The target is single-stranded DNA-binding protein from Tetrapoda.

Target sequence: MFRRPVLQVFHKFVRHESEAVSSLVLERSLNRVQLLGRVGQDPVMRQVEGKNPVTIFSLATNEMWKSGESEAYQMGDVSQKTTWHRISVFRPGLRDVAYQYVKKGSRIYVEGKVDYGEYMDKNNVRRQATTIIADNIIFLSDQTKEKA

Starting binder: GDEDEEEEERFAREFRAALRELLEELPSFEAVAMDVDAVRSDNGRRYPATVALRKVGSDGPPLVATIAAEDDPAEKVELLRRILRLQ

Computed backbone of the complex, before any changes:
């Protein structure tokens, strides 16, 4: 049995530390997203004056959903949900590699963080601009590609 | 120059070492092809590293991963570990 009292000591230390540093330092948090999916369209690169450029593409993930797990194996009872994720790449090296190598249909593994940005559209309506800010990408080939 | 070649060799060495450790931990997988020597080999232009991985005994095509050349090859191999767990 190696449950360590160190976890409890760290818990006490964190509470003690947060009282001492609450005015200047944010508490540690975790914001991490892992996605493996297919790219929907070729990437675009955008640059707003005064800001760093960004490579943007969409990534689809699919989940199979069955209503009532014991249903007969009818096709009408099987649902597939496709979720489209906006991927934004700001890191200069990764941004350029993504722009060069991401293509429509690419299978890509992405790690990053979710960002819930907002903007006002042309009609002054507040709209969410949720994006996954990628900090790492692996490009994959799938088994549907034949070797040359 | 020479510093670029030394850094390129260091990346390839570290990537191969980390990948070997990963495959020792996951003996159901093997590397069937690898091209990491082309990373940063052409006058400052960076080429992505490529590795082909396959489950031992599988009849399917290998999983081919292309990796951006960066300073932390061990991080890239850790991502490969996560991808292999999905297989």
């Amino acid at each position: 049995m190696f449950r360590r009292p160190v976890l409890q000591v760290f818990h006490k230390f964190v509470r003690h530390e947060s009282e001492a540093v609450s005015s200047l330092v944010l508490e540690r948090s975790l914001n991490r997203v892992q996605l493996l999916g297919r790219v929907g369209q070729d990437p675009v690169m955008r640059q707003v004056e005064g800001k760093n450029p960004v490579t943007i593409f969409s990534l689809a993930t699919n989940e199979m959903w069955k209503s009532g797990e014991s249903e007969a194996y009818q096709m009408g009872d099987v649902s597939q949900k496709t979720t489209w994720h906006r991927i934004s790449v700001f890191r200069p090296g990764l941004r350029d590699v993504a722009y060069q190598y991401v293509k429509k249909g690419s299978r890509i593994y992405v790690e990053g963080k979710v960002d819930y940005g907002e903007y006002m559209d042309k009609n002054n309506v507040r709209r969410q601009a949720t994006t996954i800010i990628a900090d790492n990408i692996i490009f994959l080939s799938d088994q549907t590609k034949e070797k040359a | 120059g020479d510093e670029d070649e030394e850094e390129e060799e260091r990346f390839a060495r570290e990537f191969r070492a980390a990948l070997r450790e990963l495959l020792e931990e996951l003996p159901s997988f093997e590397a069937v092809a690898m091209d990491v020597d082309a990373v940063r080999s052409d006058n400052g232009r960076r080429y992505p590293a490529t590795v082909a991985l396959r489950k031992v005994g599988s009849d399917g095509p290998p999983l081919v991963a292309t990796i951006a050349a960066e300073d932390d090859p061990a991080e890239k191999v850790e991502l490969l570990r996560r991808i292999l767990r999905l297989q």

Every structure and outcome here is a computed prediction, and none has been measured in the laboratory.

## Trial 1

Would you expect L63H/L79Y/L80M to destabilise the binder–target complex?

Prediction: Yes, severely, and the variant cannot be placed reliably. In the starting binder, our incumbent, L63 rests on target L140, L79 on target Y109, E111, N136 and I138, and L80 grazes target I138. Polar histidine or bulky tyrosine may fit this partly hydrophobic surface poorly.

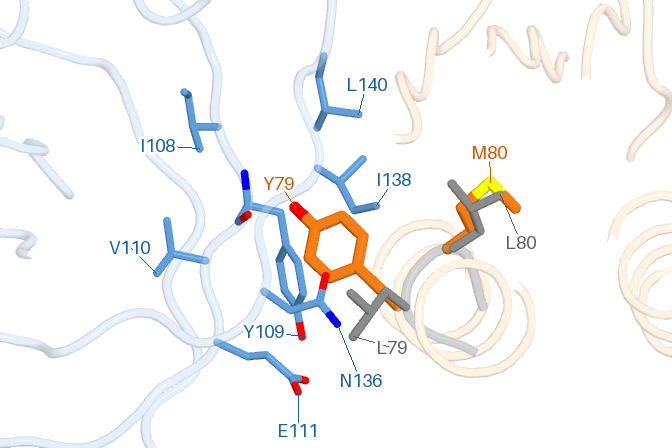
L79Y/L80M overlaid on the incumbent's pose near target Y109 and I138, with old side chains gray, new ones orange and target residues blue. Here and below, any dashes link polar atoms that lie close in one sampled model; the description keeps to bonds found in a majority of the models.

## Trial 2

How would A65S/E70R change the binder's engagement with the target?

Prediction: It weakens engagement greatly, leaving the pose uncertain. Binder E70 forms a salt bridge with target R91, which arginine would presumably repel. Serine also adds polarity where A65 brushes target I138, F139 and L140.

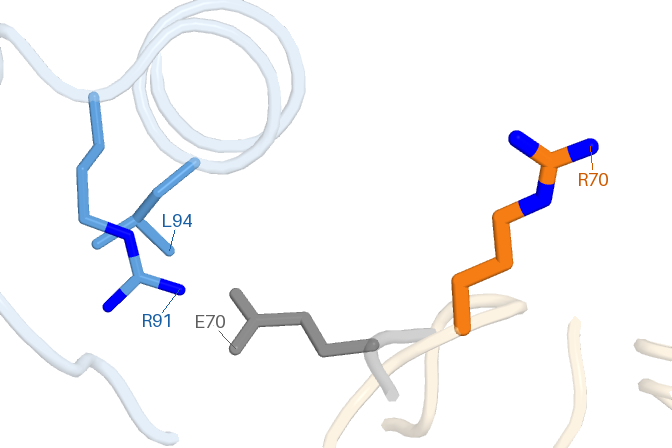
E70R overlaid on the incumbent's pose beside target R91 and L94.

## Trial 3

Is E70K/L79R a gain, a loss or neutral for binding?

Prediction: A large loss, with no dependable pose. Lysine would again bring positive charge toward target R91. Arginine replacing binder L79 might reach target E111, but would also put a charge against hydrophobic target I138.

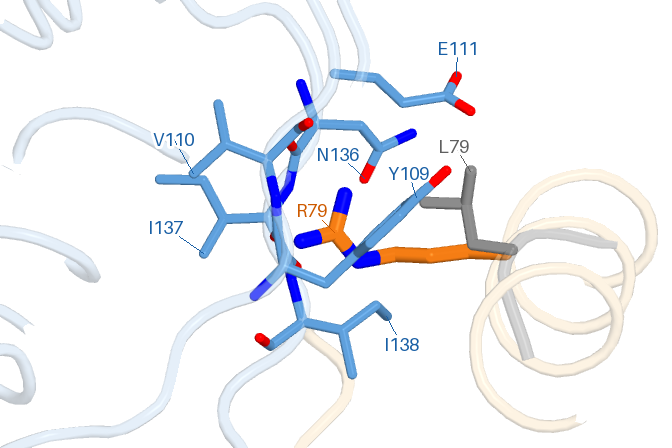
L79R overlaid on the incumbent's pose near target Y109, E111 and I138.

## Trial 4

Does P61T/A65V/L79M give the target a stronger partner than the incumbent?

Prediction: No, a weaker one, of uncertain placement. Binder P61 lies against target Q143, while A65 and L79 both border target I138. Threonine may loosen the loop, or valine and methionine may fit awkwardly; the contacts cannot decide.

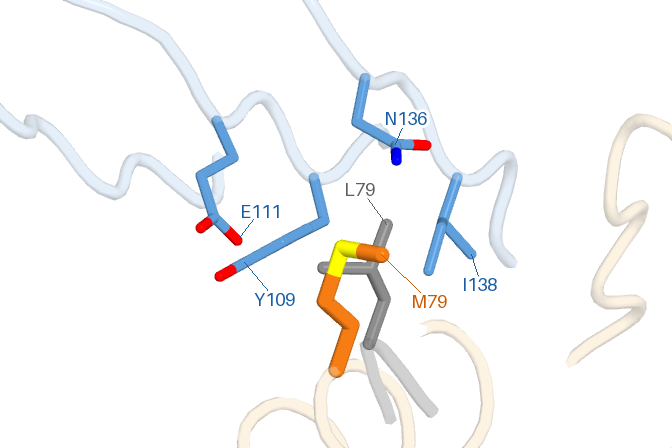
L79M near target Y109, E111, N136 and I138.

## Trial 5

Is it true that L63V/V64I would leave binding unaffected?

Prediction: No, binding would drop, and the pose becomes doubtful. Binder L63 sits on target L140, and V64 makes a backbone hydrogen bond with target S141, pairing the two proteins' strands. Both mutations are conservative, but the shorter valine may reach target L140 less well.

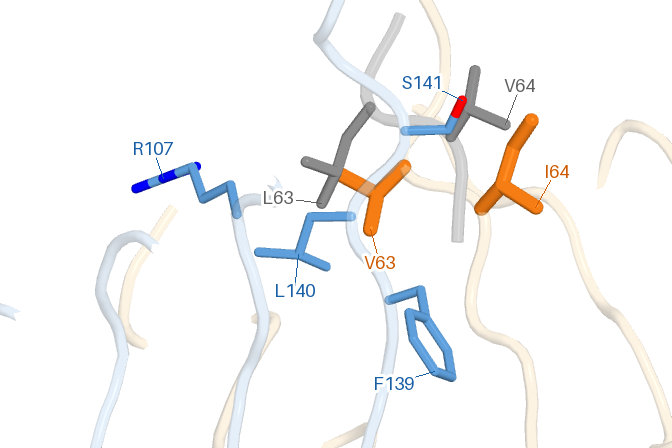
L63V/V64I near target F139, L140 and S141.

## Trial 6

Would A65S/L86Q make this binder worse or better?

Prediction: Much worse, with no trustworthy arrangement. Binder A65 lightly contacts target I138 to L140, and L86 skims target L36. Both mutations put polar groups beside hydrophobic ones, where shedding water could be costly.

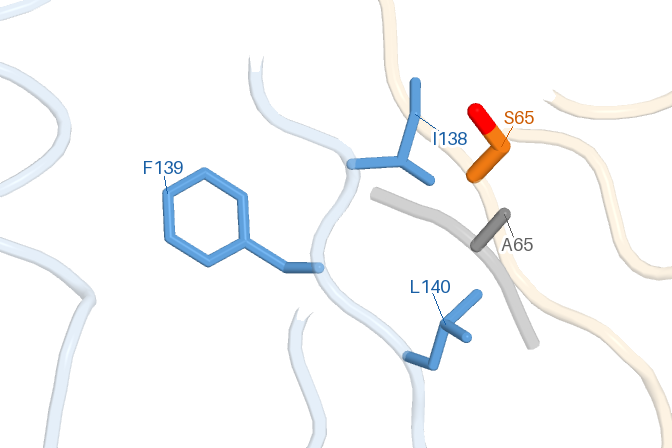
A65S overlaid on the incumbent's pose beside target I138, F139 and L140.

## Trial 7

Would you expect A68L/L79A to destabilise the complex?

Prediction: No, the complex is likely stabilised, and this variant becomes the incumbent. Binder L68 keeps alanine's contact with target V97, offering it more hydrophobic surface. A79 retains target Y109 but gives up close packing on target E111, N136 and I138, and binder E75 loses its hydrogen bond to target N136.

Fewer contacts can thus accompany better predicted binding. Perhaps alanine lets the helix settle while leucine fills space, though neither mutation is tested alone.

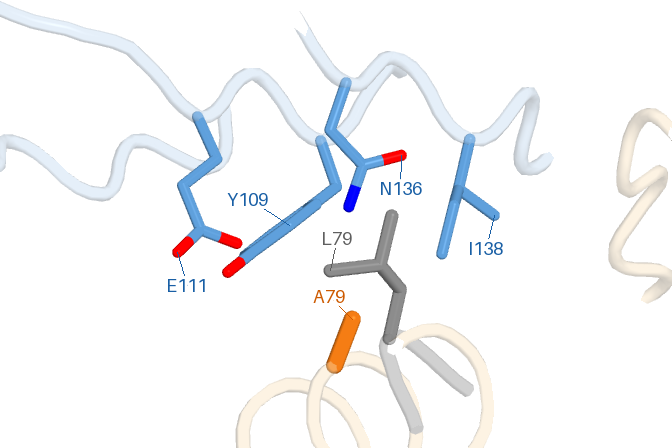
L79A near target Y109, E111, N136 and I138.

## Trial 8

How would V64A/Q87N change engagement with the target?

Prediction: It weakens engagement sharply, and the binder's position is unresolved. In the incumbent, V64 only skirts target F139 through Q143, and Q87 skirts target L36 and R107. Such light contacts do not explain so large an effect.

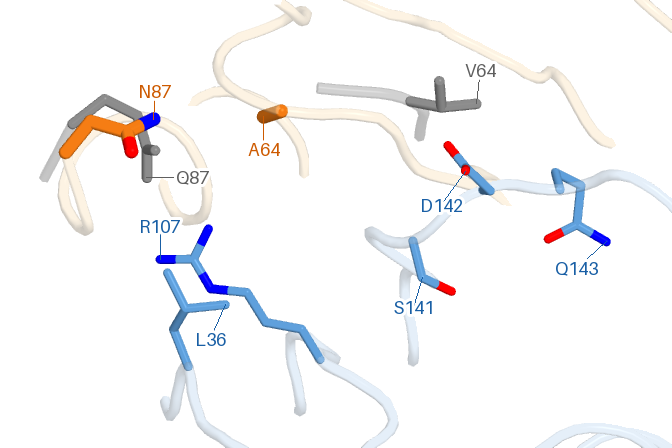
V64A/Q87N overlaid on the incumbent's pose near target L36, R107 and S141.

## Trial 9

Is V64A/E70Q a gain, a loss or neutral?

Prediction: A loss, with a shifted pose. Binder A64 makes the backbone hydrogen bond to target S141, but Q70 loses glutamate's faint contact with target R91. Removing the negative charge may forfeit an attraction, although V64A could also contribute.

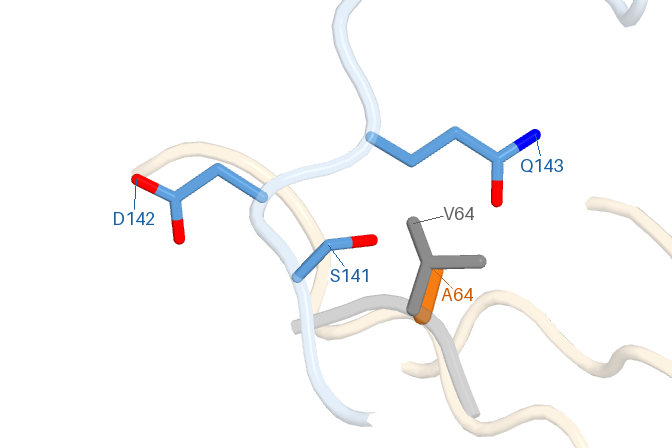
V64A beside target S141, D142 and Q143.

## Trial 10

Does V64Q/Q87L give the target a stronger partner?

Prediction: No, a weaker one. Binder Q64 lies against target S141 and bonds to its backbone, and binder S41 now meets target D96. L87 loses glutamine's glancing contacts with target L36 and R107. These changes offer no clear reason for the decline.

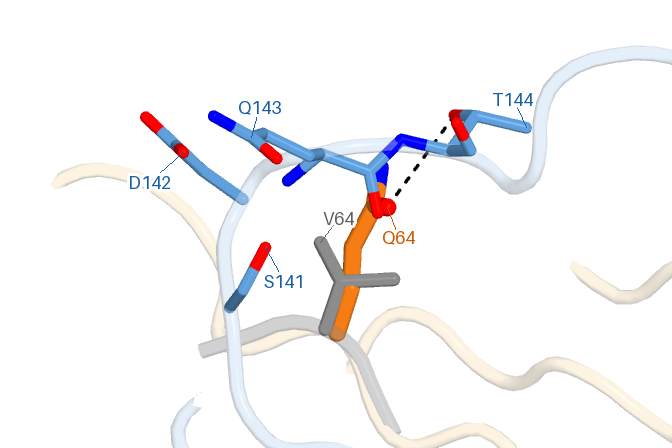
V64Q beside target S141 through T144.

## Trial 11

Is it true that A65D/K76R would leave binding unaffected?

Prediction: No, binding would drop steeply, with no reliable pose. Aspartate would bring a charge beside target I138 and L140, where binder A65 sits. Binder K76 donates a hydrogen bond to target N136, whose geometry the broader arginine might not reproduce.

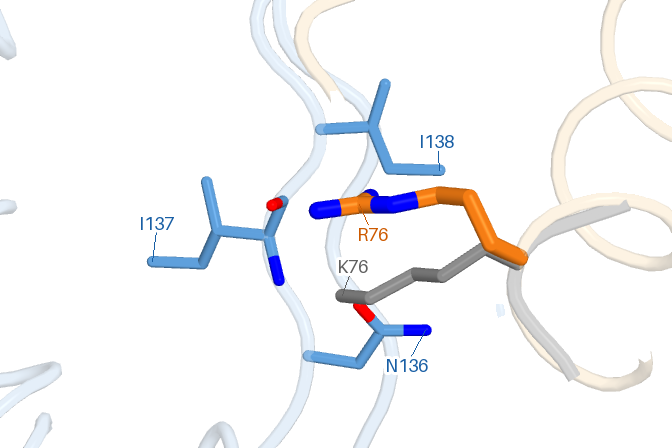
K76R overlaid on the incumbent's pose near target N136, I137 and I138.

## Trial 12

Would Y47L/L63Y make this binder worse or better?

Prediction: Far worse, and the pose moves. Binder L47 loses tyrosine's slight contact with target Y101. Y63 abandons leucine's packing on target L140 and merely brushes target R107 and S141, suggesting that the ring does not fit leucine's place.

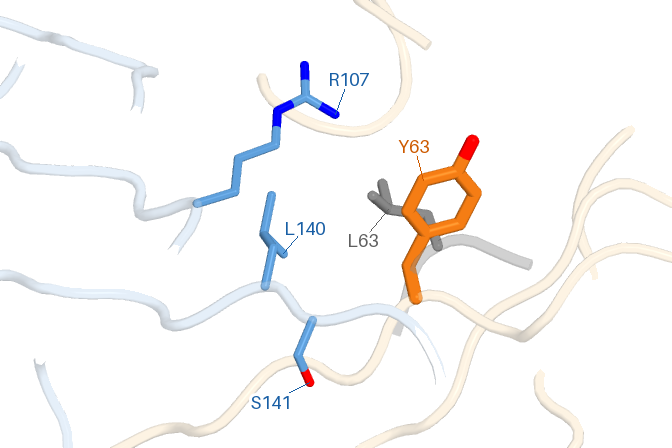
L63Y near target R107, L140 and S141.

## Trial 13

Would you expect A31L/T66A to destabilise the complex?

Prediction: Yes, strongly, and its structure becomes uncertain. Binder T66 forms a backbone hydrogen bond with target F139. Alanine could make that bond too, but favors strands less than threonine does. Binder A31 has no lasting target contact, so leucine there might instead disturb the binder's fold.

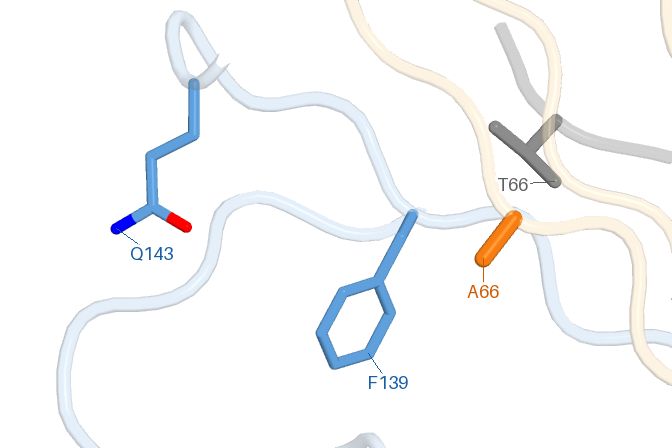
T66A near target F139 and Q143.

## Trial 14

How would S41A/V64R change engagement with the target?

Prediction: It strengthens engagement, and the variant becomes the incumbent. Binder position 41 has no stable target contact before or after. R64 turns valine's light touch into packing on target S141 and a backbone hydrogen bond.

Glutamine makes the same contacts in a losing variant, so they cannot be the whole explanation. Arginine's charge might suit nearby target D142, but no salt bridge appears, and S41A may contribute.

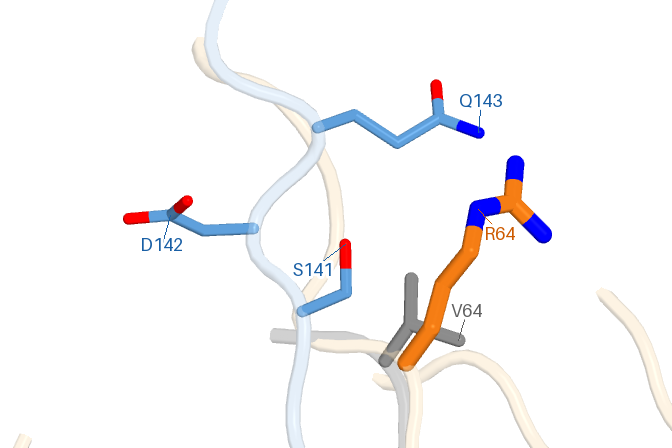
V64R beside target S141, D142 and Q143.

## Trial 15

Is D42P/I67F/E75S a gain, a loss or neutral?

Prediction: A gain, and this variant takes over as incumbent. Binder F67 rests on target I138, as isoleucine did, and S75 only grazes target N136, as glutamate did. Binder position 42 remains without steady contact. The ring may cover target I138 more fully, or proline may stiffen its loop, but the contacts single out no cause.

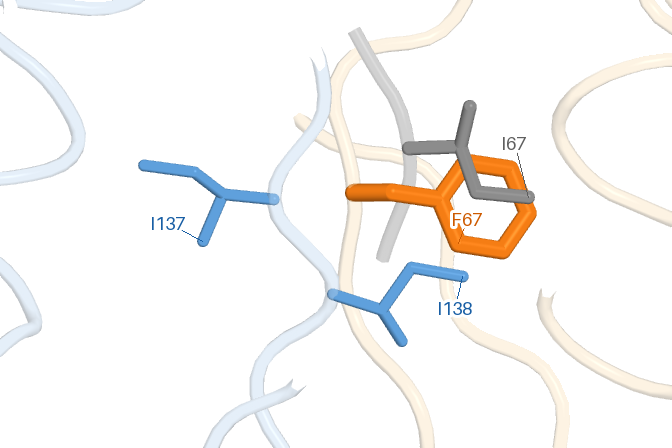
I67F beside target I137 and I138.

## Trial 16

Does A65G/A79V give the target a stronger partner?

Prediction: No, a far weaker one, whose pose is in doubt. In the incumbent, A79 nestles against target Y109 and I138, where branched valine could crowd the fit or strain the helix. Glycine removes the binder's methyl group near target I138 to L140 and may loosen the strand.

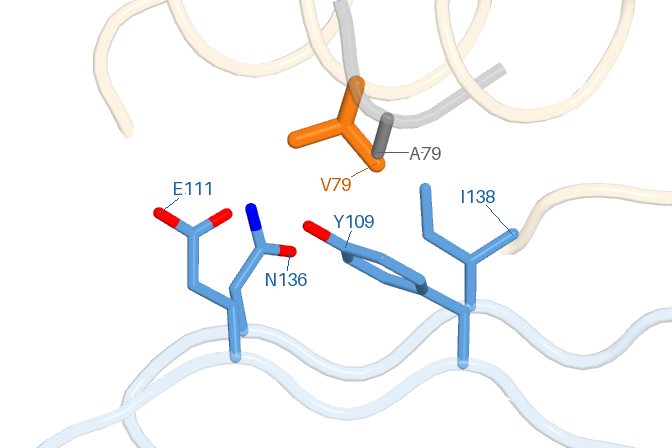
A79V near target Y109, E111, N136 and I138.

## Trial 17

Is it true that D4V/S28E would leave binding unaffected?

Prediction: Yes, essentially unaffected, so the incumbent stays. Neither binder position holds a target contact before or after, which plausibly explains the indifference.

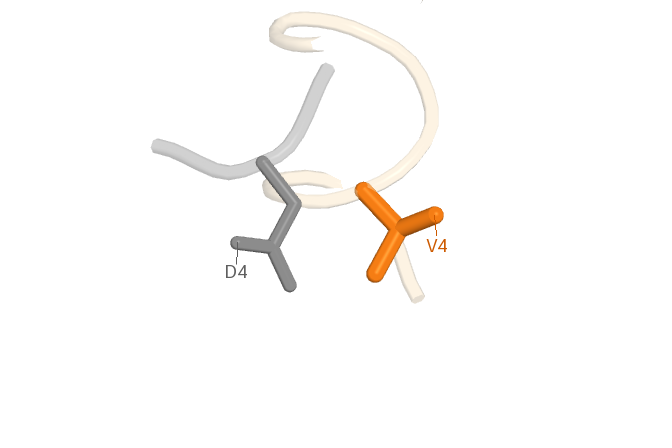
D4V, with no target residue near enough to be drawn.

## What does this target want?

The best design comes from trial 15 and carries S41A/D42P/V64R/I67F/A68L/E75S/L79A. It is predicted to bind far better than the starting binder, with a confidently modelled interface.

Final binder: GDEDEEEEERFAREFRAALRELLEELPSFEAVAMDVDAVRAPNGRRYPATVALRKVGSDGPPLRATFLAEDDPASKVEALRRILRLQ

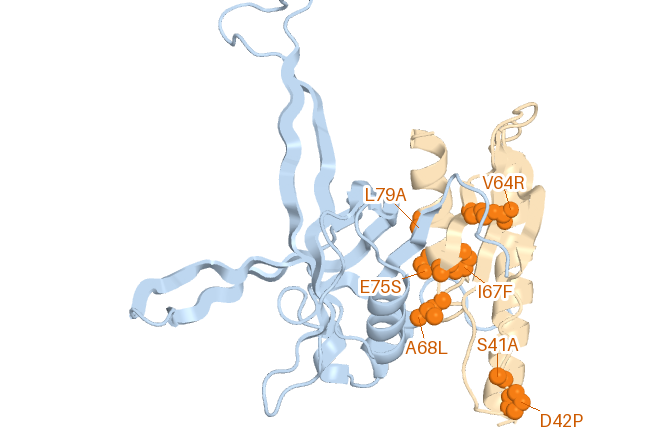
The final complex, with the target pale blue, the binder pale orange and side chains that differ from the start as orange spheres.

The predictions favor a binder strand paired with the target's, through backbone hydrogen bonds from binder R64 to target S141 and from binder T66 to target F139.

Around it, they favor hydrophobic side chains of well-matched size. Binder L63 covers target L140, F67 and L80 meet target I138, and I83 spans target Y109, I138 and L140. Small binder A79 fits against target Y109 and I138, while L68 covers target G93, L94 and V97. Binder P48 and L86 add contacts with target Y101 and L36.

The modelled polar contacts call for complementary groups: acidic binder E70 and D71 for target R91, binder K76 for target N136, and binder R82 for target E111 and Y109.

The predictions discourage replacing binder L63 or A65, removing the negative charge at 70, and putting bulky or charged residues at 79. Because every trial combines mutations, these preferences remain inferences about the individual positions.